The target, an ATPase from Bacillaceae: MNPEEQNRLARKVTDEIYEAYPYLWEKFGQNGRERTEEDNHHHLDHLQAAYEMDSVHFFLDYTSWLNNVLTSRQVPTALIIDNFERLIRLLEAMEVDDKEQKEHYIEYLQQALQHLDILTER

The starting design, a 71-residue minibinder: SNMTEEERQKRIREVKREIKKYVDLHSKVYRIAAKVKPGDFEAMEILEDEFDKLAVELRKNLDELDALDAM

In silico complex, binder last:
């Protein structure tokens, strides 16, 4: 995605998360919001790298690493799942210059969600 | 733009090669991270710092690729 599209998406998903979970403001404050927005840039950077390399497996490896890091910081997998679900919905509603790239991002996120469900199943 | 189409394509290939290095290195670092024992926060912090450095270089290469594609 071009930089403007990525900036808009990262800001919008972060705003949605902090509106949906007001306790995040009390627990993490403005620094936490900035970190969440930065994390969504990392998600989009890794989606772009996966797209350019034609490798969904790379995005699944990133997703596994992300889950390890965030759960070690007491951020539950459910919040990662919610974040990726919001990215899918926002991407579906978004007009972008490269429609093929958008479709691949959605597919990669859908596979990452399936991967995370497997990791959390009993 | 002062860049020829041939120069632009050569630079795109070079930037994609750098992105591939990141993708390959990420796999190696992740395999090391998968061996870290639960609760070893010092080892995880070292690996997070390594990924943070690599992610800066990834973003620089992606920004350049976007600029080359927009020409």
């Amino acid at each position: 995605m071009n930089p403007e599209e990525q900036n808009r998406l990262a800001r919008k998903v972060t705003d949605e998360i902090y509106e949906a979970y007001p306790y995040l403001w009390e627990k993490f404050g403005q620094n936490g919001r900035e970190r969440t927005e930065e994390d969504n840039h990392h998600h989009l950077d890794h989606l772009q790298a996966a797209y350019e390399m034609d490798s969904v497996h790379f995005f699944l490896d990133y997703t596994s690493w992300l889950n390890n890091v965030l759960t070690s910081r007491q951020v539950p997998t459910a919040l990662i799942i919610d974040n990726f679900e919001r990215l899918i919905r926002l991407l579906e509603a978004m007009e972008v210059d490269d429609k093929e790239q958008k479709e691949h991002y959605i597919e990669y996120l859908q596979q990452a969600l399936q991967h995370l469900d497997i990791l959390t199943e009993r | 733009s002062n860049m020829t189409e041939e120069e632009r394509q050569k630079r795109i290939r070079e930037v994609k090669r750098e992105i591939k290095k990141y993708v390959d290195l990420h796999s190696k670092v992740y395999r090391i991270a998968a061996k870290v024992k639960p609760g070893d926060f010092e080892a995880m912090e070292i690996l997070e710092d390594e990924f943070d450095k690599l992610a800066v270089e990834l973003r620089k290469n992606l920004d350049e690729l976007d600029a080359l594609d927009a020409m």

The site on the target was mostly helical. At one end, the target's Trp65 lay among the binder's Tyr30, Ala33, Met44, Leu47, Glu48 and Phe51. In the middle, the target's His46, Ala49, Met53 and Phe58 offered a largely nonpolar surface. At the other end, the target's Asp45, Gln48 and Glu52 formed a polar, acidic patch facing the last turns of the binder's second helix.

All structures and binding changes here were computed predictions, not measurements. In each round, a script made one mutation to the working design, meaning the best binder so far.

## Round 1: L47Q

What L47Q did, basically, was leave predicted binding as it was. Leu47, on the binder's second helix, had rested against the target's Trp65. The more polar glutamine only grazed that ring, and the binder's Ala33 lost touch with it too. With several other side chains still around the tryptophan, these contacts were apparently dispensable. The working design kept Leu47.

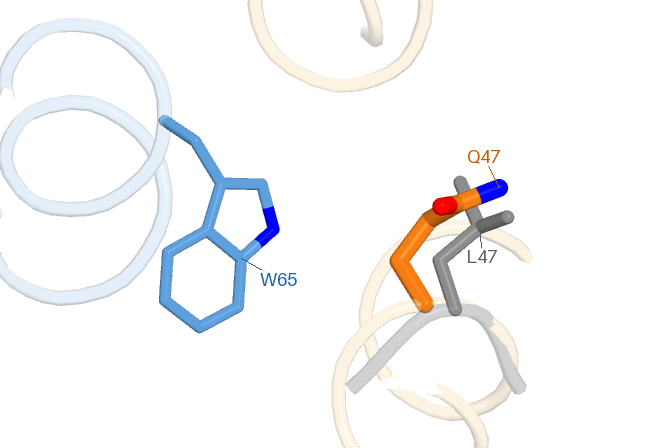
L47Q beside the target's Trp65, with the old side chain in gray, the new one in orange and the target residue in blue. Only one of the repeated predictions is pictured each time, with dashes for its possible hydrogen bonds; the text follows the consensus of the predictions, so the two can differ.

## Round 2: Y30R

Should the binder carry Y30R, the prediction went, its affinity would hold steady. Tyr30, on the first helix, had lain against the target's Asp61 and Trp65. Arginine gave up the tryptophan but formed a salt bridge with the aspartate, while the binder's His26 picked up a contact with Trp65. The gains and losses may simply have balanced, and the mutation was not kept.

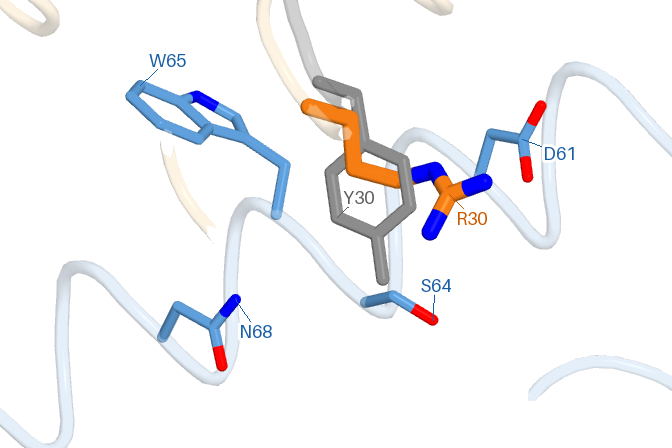
Y30R with the target's Asp61, Ser64, Trp65 and Asn68.

## Round 3: E48K

Against the target, the E48K variant was predicted to perform worse than the working design. Glu48, on the second helix, had formed a salt bridge with the target's Arg73 while touching its Trp65 and Val69. Lysine preserved the packing and paired with the target's Asp39 instead, leaving Arg73 to the binder's Glu45. The new pairs seemed a poor substitute, perhaps because a positive charge now sat near Arg73. Glu48 stayed.

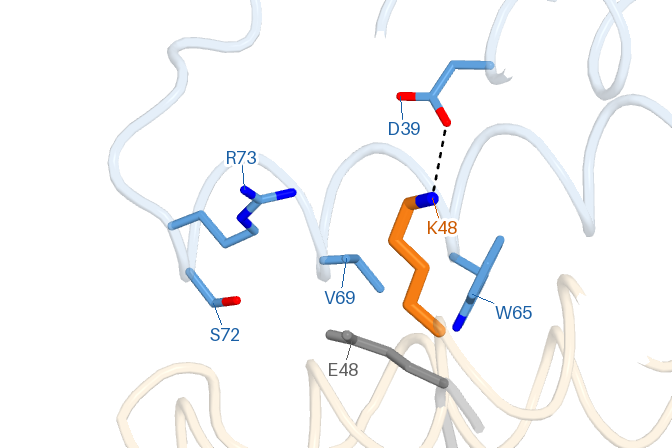
E48K among the target's Asp39, Trp65, Val69 and Arg73.

## Round 4: D63R

The computed result for D63R was tighter binding to the target. Asp63, on the second helix, had no consistent partner across the interface. Arginine reached over to form a salt bridge with the target's Asp45 and a hydrogen bond with its Gln48. Replacing a short, negative side chain with a long, positive one plausibly suited this acidic patch. D63R became part of the working design.

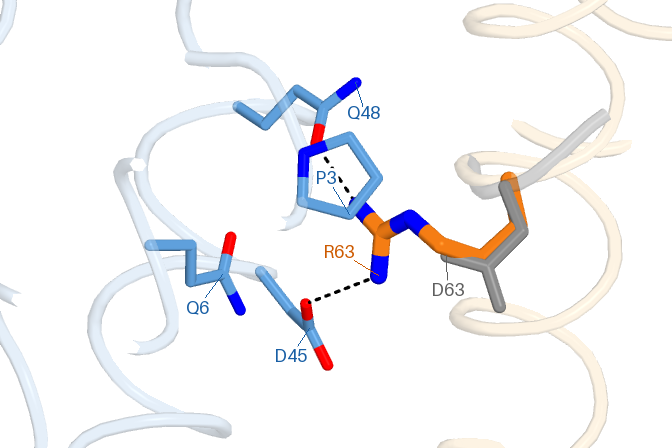
D63R with the target's Pro3, Gln6, Asp45 and Gln48.

## Round 5: Y30L

With Y30L in place, modelled binding was about the same as for the working design. The binder's Tyr30 now touched the target's Asp61, Ser64 and Trp65. Leucine held on to Asp61 and Trp65 but not Ser64, and the binder's Ser27 lost a hydrogen bond to Asp61. An aromatic ring did not appear necessary in this arrangement, but with nothing gained, tyrosine remained.

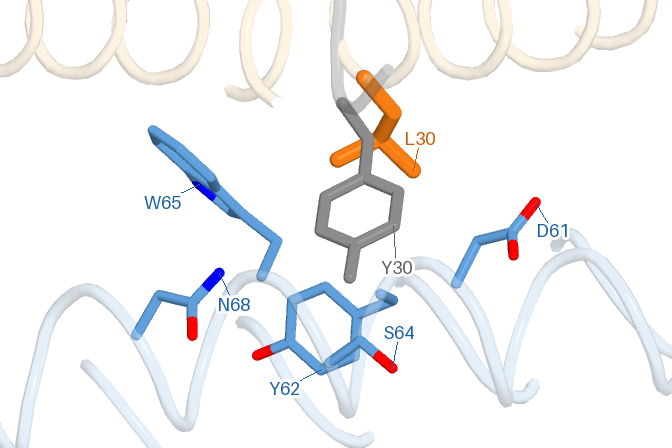
Y30L near the target's Asp61, Tyr62, Ser64 and Trp65.

## Round 6: Y30Q

The predicted effect of Y30Q on binding was neutral. Glutamine dropped the tyrosine's contact with the target's Asp61, stayed against its Ser64 and Trp65, and added a hydrogen bond to the Trp65 backbone. Charged, nonpolar and polar replacements had now all been tolerated, suggesting that this pose asked little of the binder's position 30. The working design was unchanged.

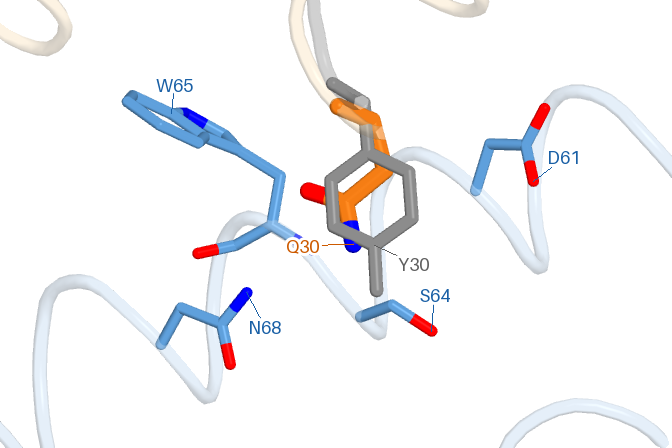
Y30Q alongside the target's Asp61, Ser64, Trp65 and Asn68.

## Round 7: L62D

What L62D did was sharply reduce predicted binding. Leu62, on the second helix, had nestled against the target's Asp45 and Gln48. The variant could not be placed on the target with confidence, so there were no new contacts to read. A likely explanation is that aspartate removed the leucine's packing and set one negative charge against another. The mutation was discarded.

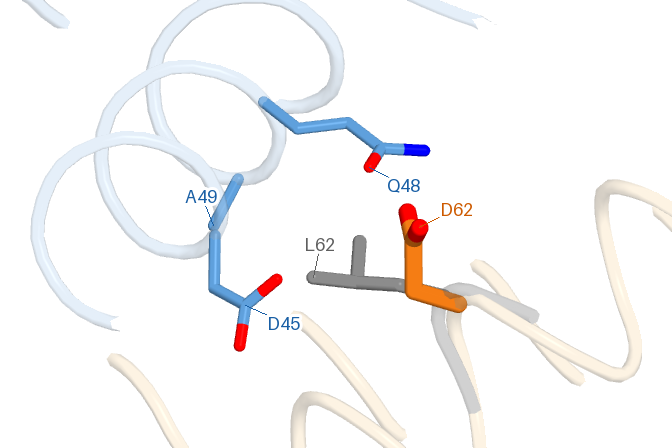
L62D, laid onto the earlier design's pose, with the target's Asp45, Gln48 and Ala49.

## Round 8: M44K

Should the binder carry M44K, its affinity was expected to stay level. Met44, on the second helix, had leaned on the target's Trp65 and Val69, whereas lysine found no lasting contact. As in the first round, one neighbor of the tryptophan could apparently let go at little cost. The working design retained methionine.

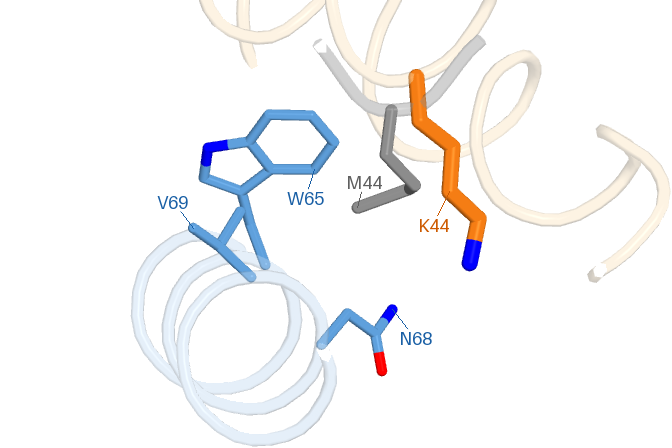
M44K near the target's Trp65, Asn68 and Val69.

## Round 9: V23L

The V23L variant performed on par with the working design in the prediction. Val23, on the first helix, had touched the target's Met53 and Phe58, and the larger leucine also reached its Ala49. Meanwhile, the binder's Ile19 lost Ala49, and its Tyr22 let go of the target's His46 as its Phe51 gained that contact. The extra bulk seemed to redistribute the packing without improving it, and Val23 stayed.

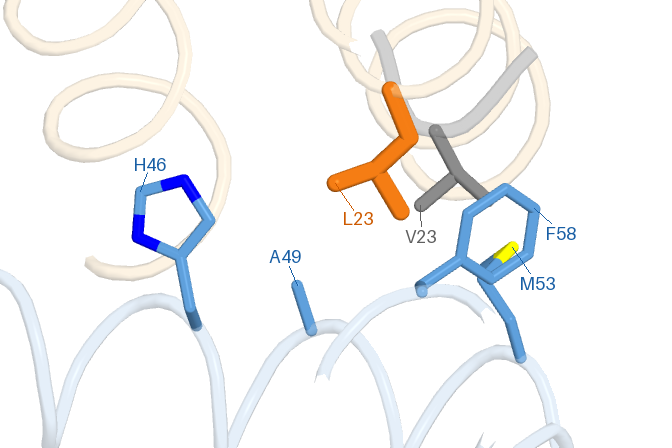
V23L with the target's His46, Ala49, Met53 and Phe58.

## Round 10: L62K

Computed binding for L62K came out far weaker. A lysine might have looked like a natural partner for the target's Asp45, but replacing the leucine that lay against Asp45 and Gln48 again left no reliable bound arrangement. Since both charges had fared badly, repulsion alone could not be the explanation. Loss of the leucine's snug, nonpolar fit was the likelier common cause. Leu62 was retained.

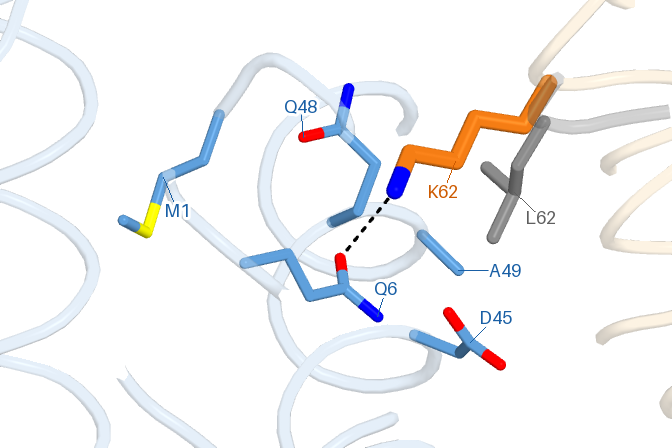
L62K with the target's Met1, Gln6, Asp45, Gln48 and Ala49.

## Round 11: K20R

With K20R in place, predicted binding roughly matched that of the working design. Lys20, on the first helix, had rested on the target's Met53. Arginine did the same and added a hydrogen bond to that residue's backbone. Both side chains are long and positive, and the extra bond may have been worth little in competition with water. The mutation was not carried forward.

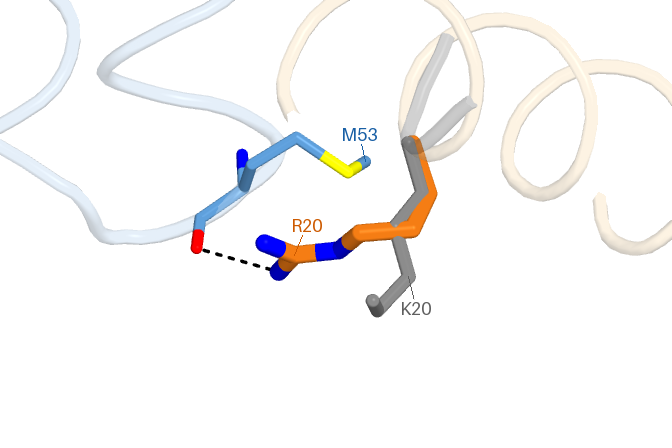
K20R beside the target's Met53.

## Round 12: Y30F

The effect of Y30F on modelled binding was neutral. Phenylalanine is tyrosine without the hydroxyl, and it met the same target residues, Asp61, Ser64 and Trp65. The hydroxyl made no hydrogen bond to the target in this pose, which probably explained why it was not missed. Tyr30 stayed in the working design.

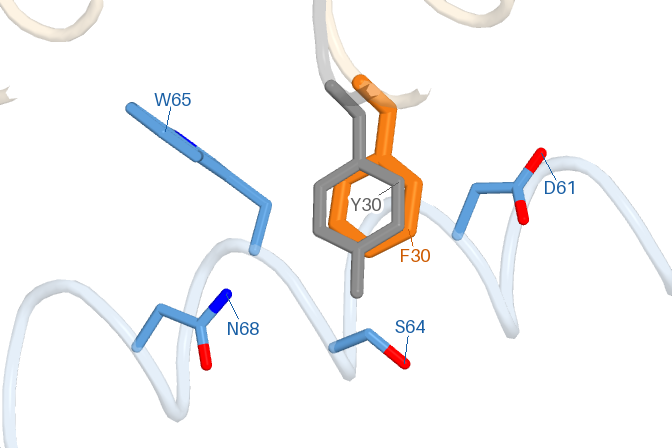
Y30F with the target's Asp61, Ser64, Trp65 and Asn68.

## Round 13: L65Y

What L65Y did, in the prediction, was reduce binding. Leu65, late in the second helix, had sat against the target's Glu52, and so did tyrosine. Elsewhere, the binder's Phe51 gained contacts with the target's His46 and Tyr62, and the binder's Asp69 was no longer close to the like-charged Glu52. Those changes looked harmless or helpful, so the contacts did not explain the decline. Leucine was kept.

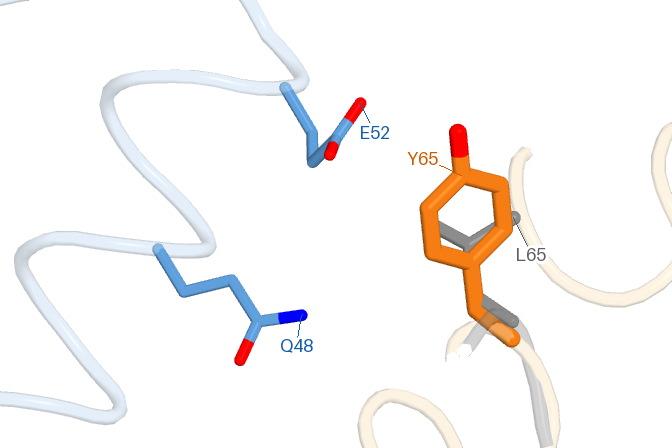
L65Y next to the target's Gln48 and Glu52.

## Round 14: R63T

Should the binder carry R63T, its affinity was predicted to fall. The binder's Arg63 had been bonded to the target's Asp45 and Gln48, while the short threonine made no stable contact. This suggested that the gain in round 4 had come from more than removing a negative charge, and that the arginine's own interactions mattered in this design. Arg63 remained.

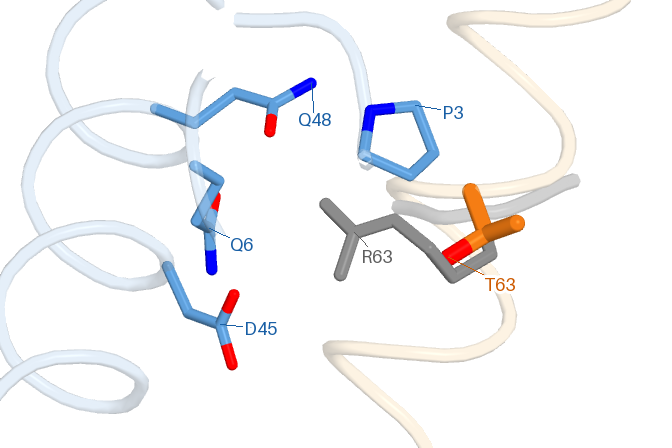
R63T with the target's Pro3, Gln6, Asp45 and Gln48.

## Round 15: F41T

Against the target, the F41T variant was computed to do about as well as the working design. Phe41, early in the second helix, had only brushed the target's Ser72, and threonine had no regular partner at all. The large ring appeared to contribute little from the rim of the interface. The mutation was set aside.

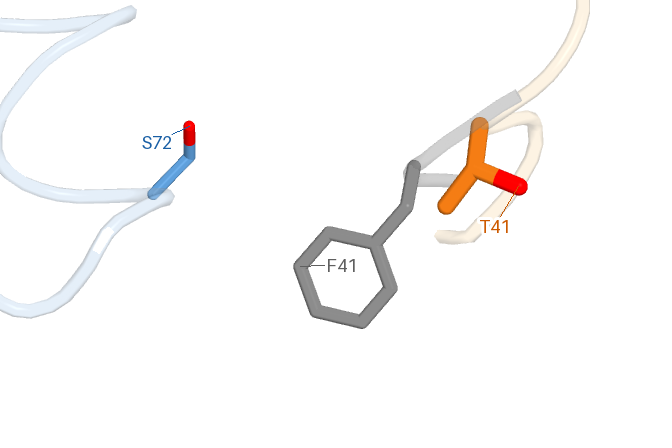
F41T near the target's Ser72.

## Round 16: D66N

The computation for D66N gave tighter binding to the target. Asp66, on the second helix, had made a hydrogen bond with the target's Gln48. Asparagine kept it and added another to the backbone of the target's Met1. An amide can donate hydrogen bonds as well as accept them, and shedding a negative charge near the acidic patch may also have helped.

Contacts shifted farther away, too. The binder's Tyr22 left the target's His46, and the binder's Tyr30 took over, touching the histidine and forming a hydrogen bond with it. The binder's Val29 also met the target's Trp65. Any of these changes could have contributed. D66N joined D63R in the working design.

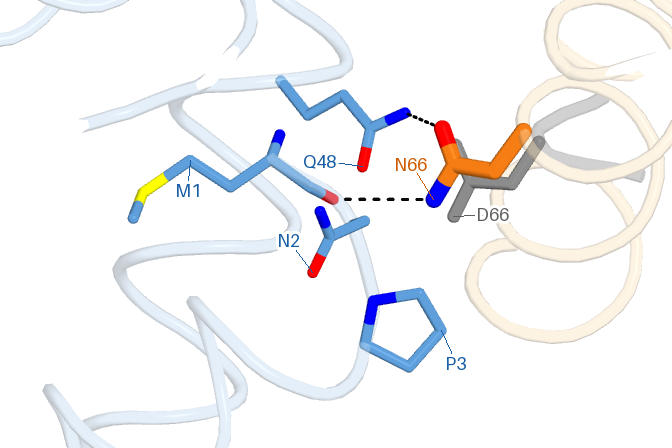
D66N with the target's Met1, Asn2, Pro3 and Gln48.

## Round 17: Y30F

With Y30F in the updated binder, predicted binding was weaker than for the working design. Phenylalanine preserved the packing against the target's His46, Phe58, Asp61, Tyr62 and Trp65, but could not make the hydrogen bond to His46. The binder's Tyr22 resumed that bond, evidently without making up the difference. The same mutation had been neutral in round 12, so the hydroxyl seemed to matter once it had a partner. Tyr30 was kept.

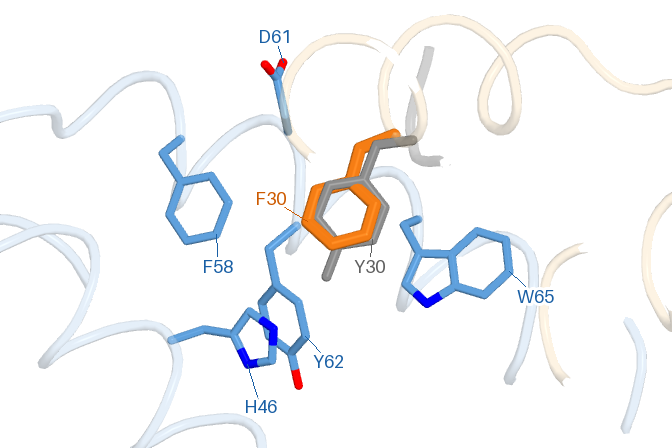
Y30F among the target's His46, Phe58, Asp61, Tyr62 and Trp65.

## Round 18: L62R

The predicted effect of L62R on binding was strongly negative. Where leucine had fitted against the target's Asp45 and Gln48, arginine yielded no trustworthy model of the complex. Arginine had helped just one position along the binder's helix, but position 62 seemed to need close packing that none of the charged replacements could supply. Leu62 stayed.

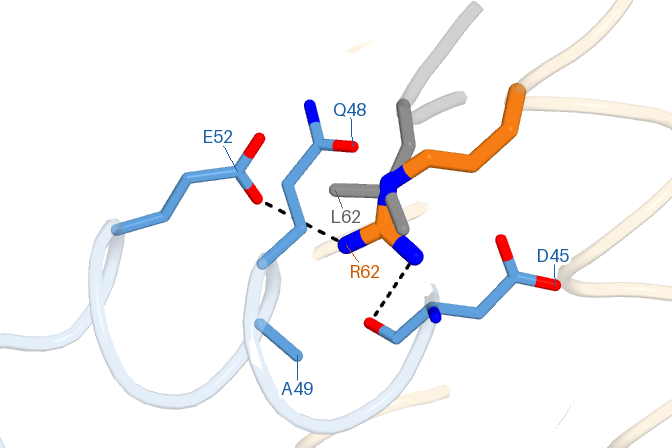
L62R with the target's Asp45, Gln48, Ala49 and Glu52.

## Round 19: R63N

What R63N did was leave predicted binding essentially unchanged. Since the arrival of D66N, the binder's Arg63 had given up its bonds to the target's Asp45 and Gln48 and simply rested on its Pro3. Asparagine made only glancing contact with that proline. Unlike in round 14, there was no salt bridge to lose, which probably made the arginine easier to replace. The working design kept Arg63.

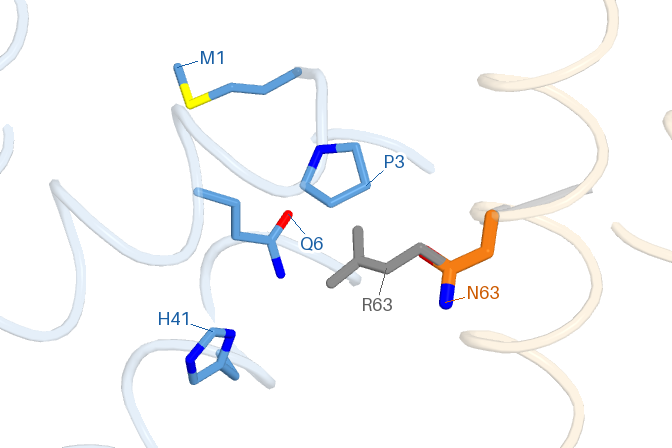
R63N near the target's Met1, Pro3, Gln6 and His41.

## The final design

The best design overall carried D63R and D66N: SNMTEEERQKRIREVKREIKKYVDLHSKVYRIAAKVKPGDFEAMEILEDEFDKLAVELRKNLRELNALDAM

It was predicted to bind far better than the starting design, and its interface was modelled with confidence.

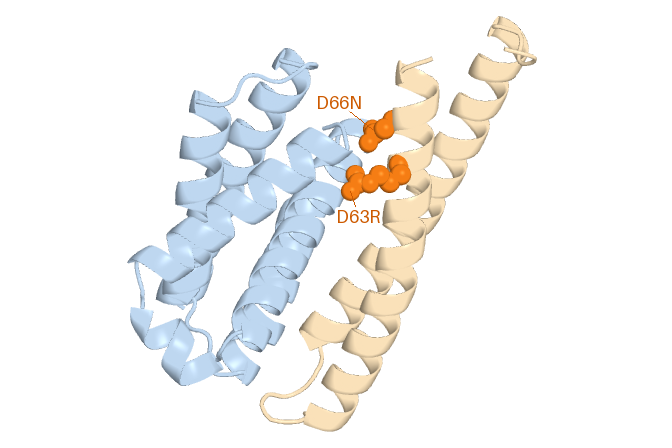
The final complex, with the target in pale blue, the binder in pale orange and the side chains changed by D63R and D66N as orange spheres.

## What this target wants from a binder

The predictions were most sensitive where the binder's second helix met the target's Asp45, Gln48 and Glu52. They favored leucine at binder position 62, where all three charged replacements were very damaging, although no other nonpolar residue was tried. They also preferred leucine to tyrosine at 65, and a neutral, hydrogen-bonding asparagine to aspartate at 66. Arginine was favored at 63 while it could reach the target's Asp45 and Gln48, but asparagine did about as well once the binder had Asn66.

Toward the other end, the predictions favored glutamate over lysine at binder position 48, opposite the target's Arg73. In the final pose they also favored tyrosine at 30, with its ring among the target's aromatic residues and its hydroxyl bonded to the target's His46. Binder positions 20, 23, 41, 44 and 47 each tolerated the one substitution tried, though that did not show that several could change at once.

The changes to avoid, by these predictions, were a charge at binder position 62, a charge reversal at 48, a bulky tyrosine at 65, and removing the polar group at 30 or 63 while it was bonded to the target.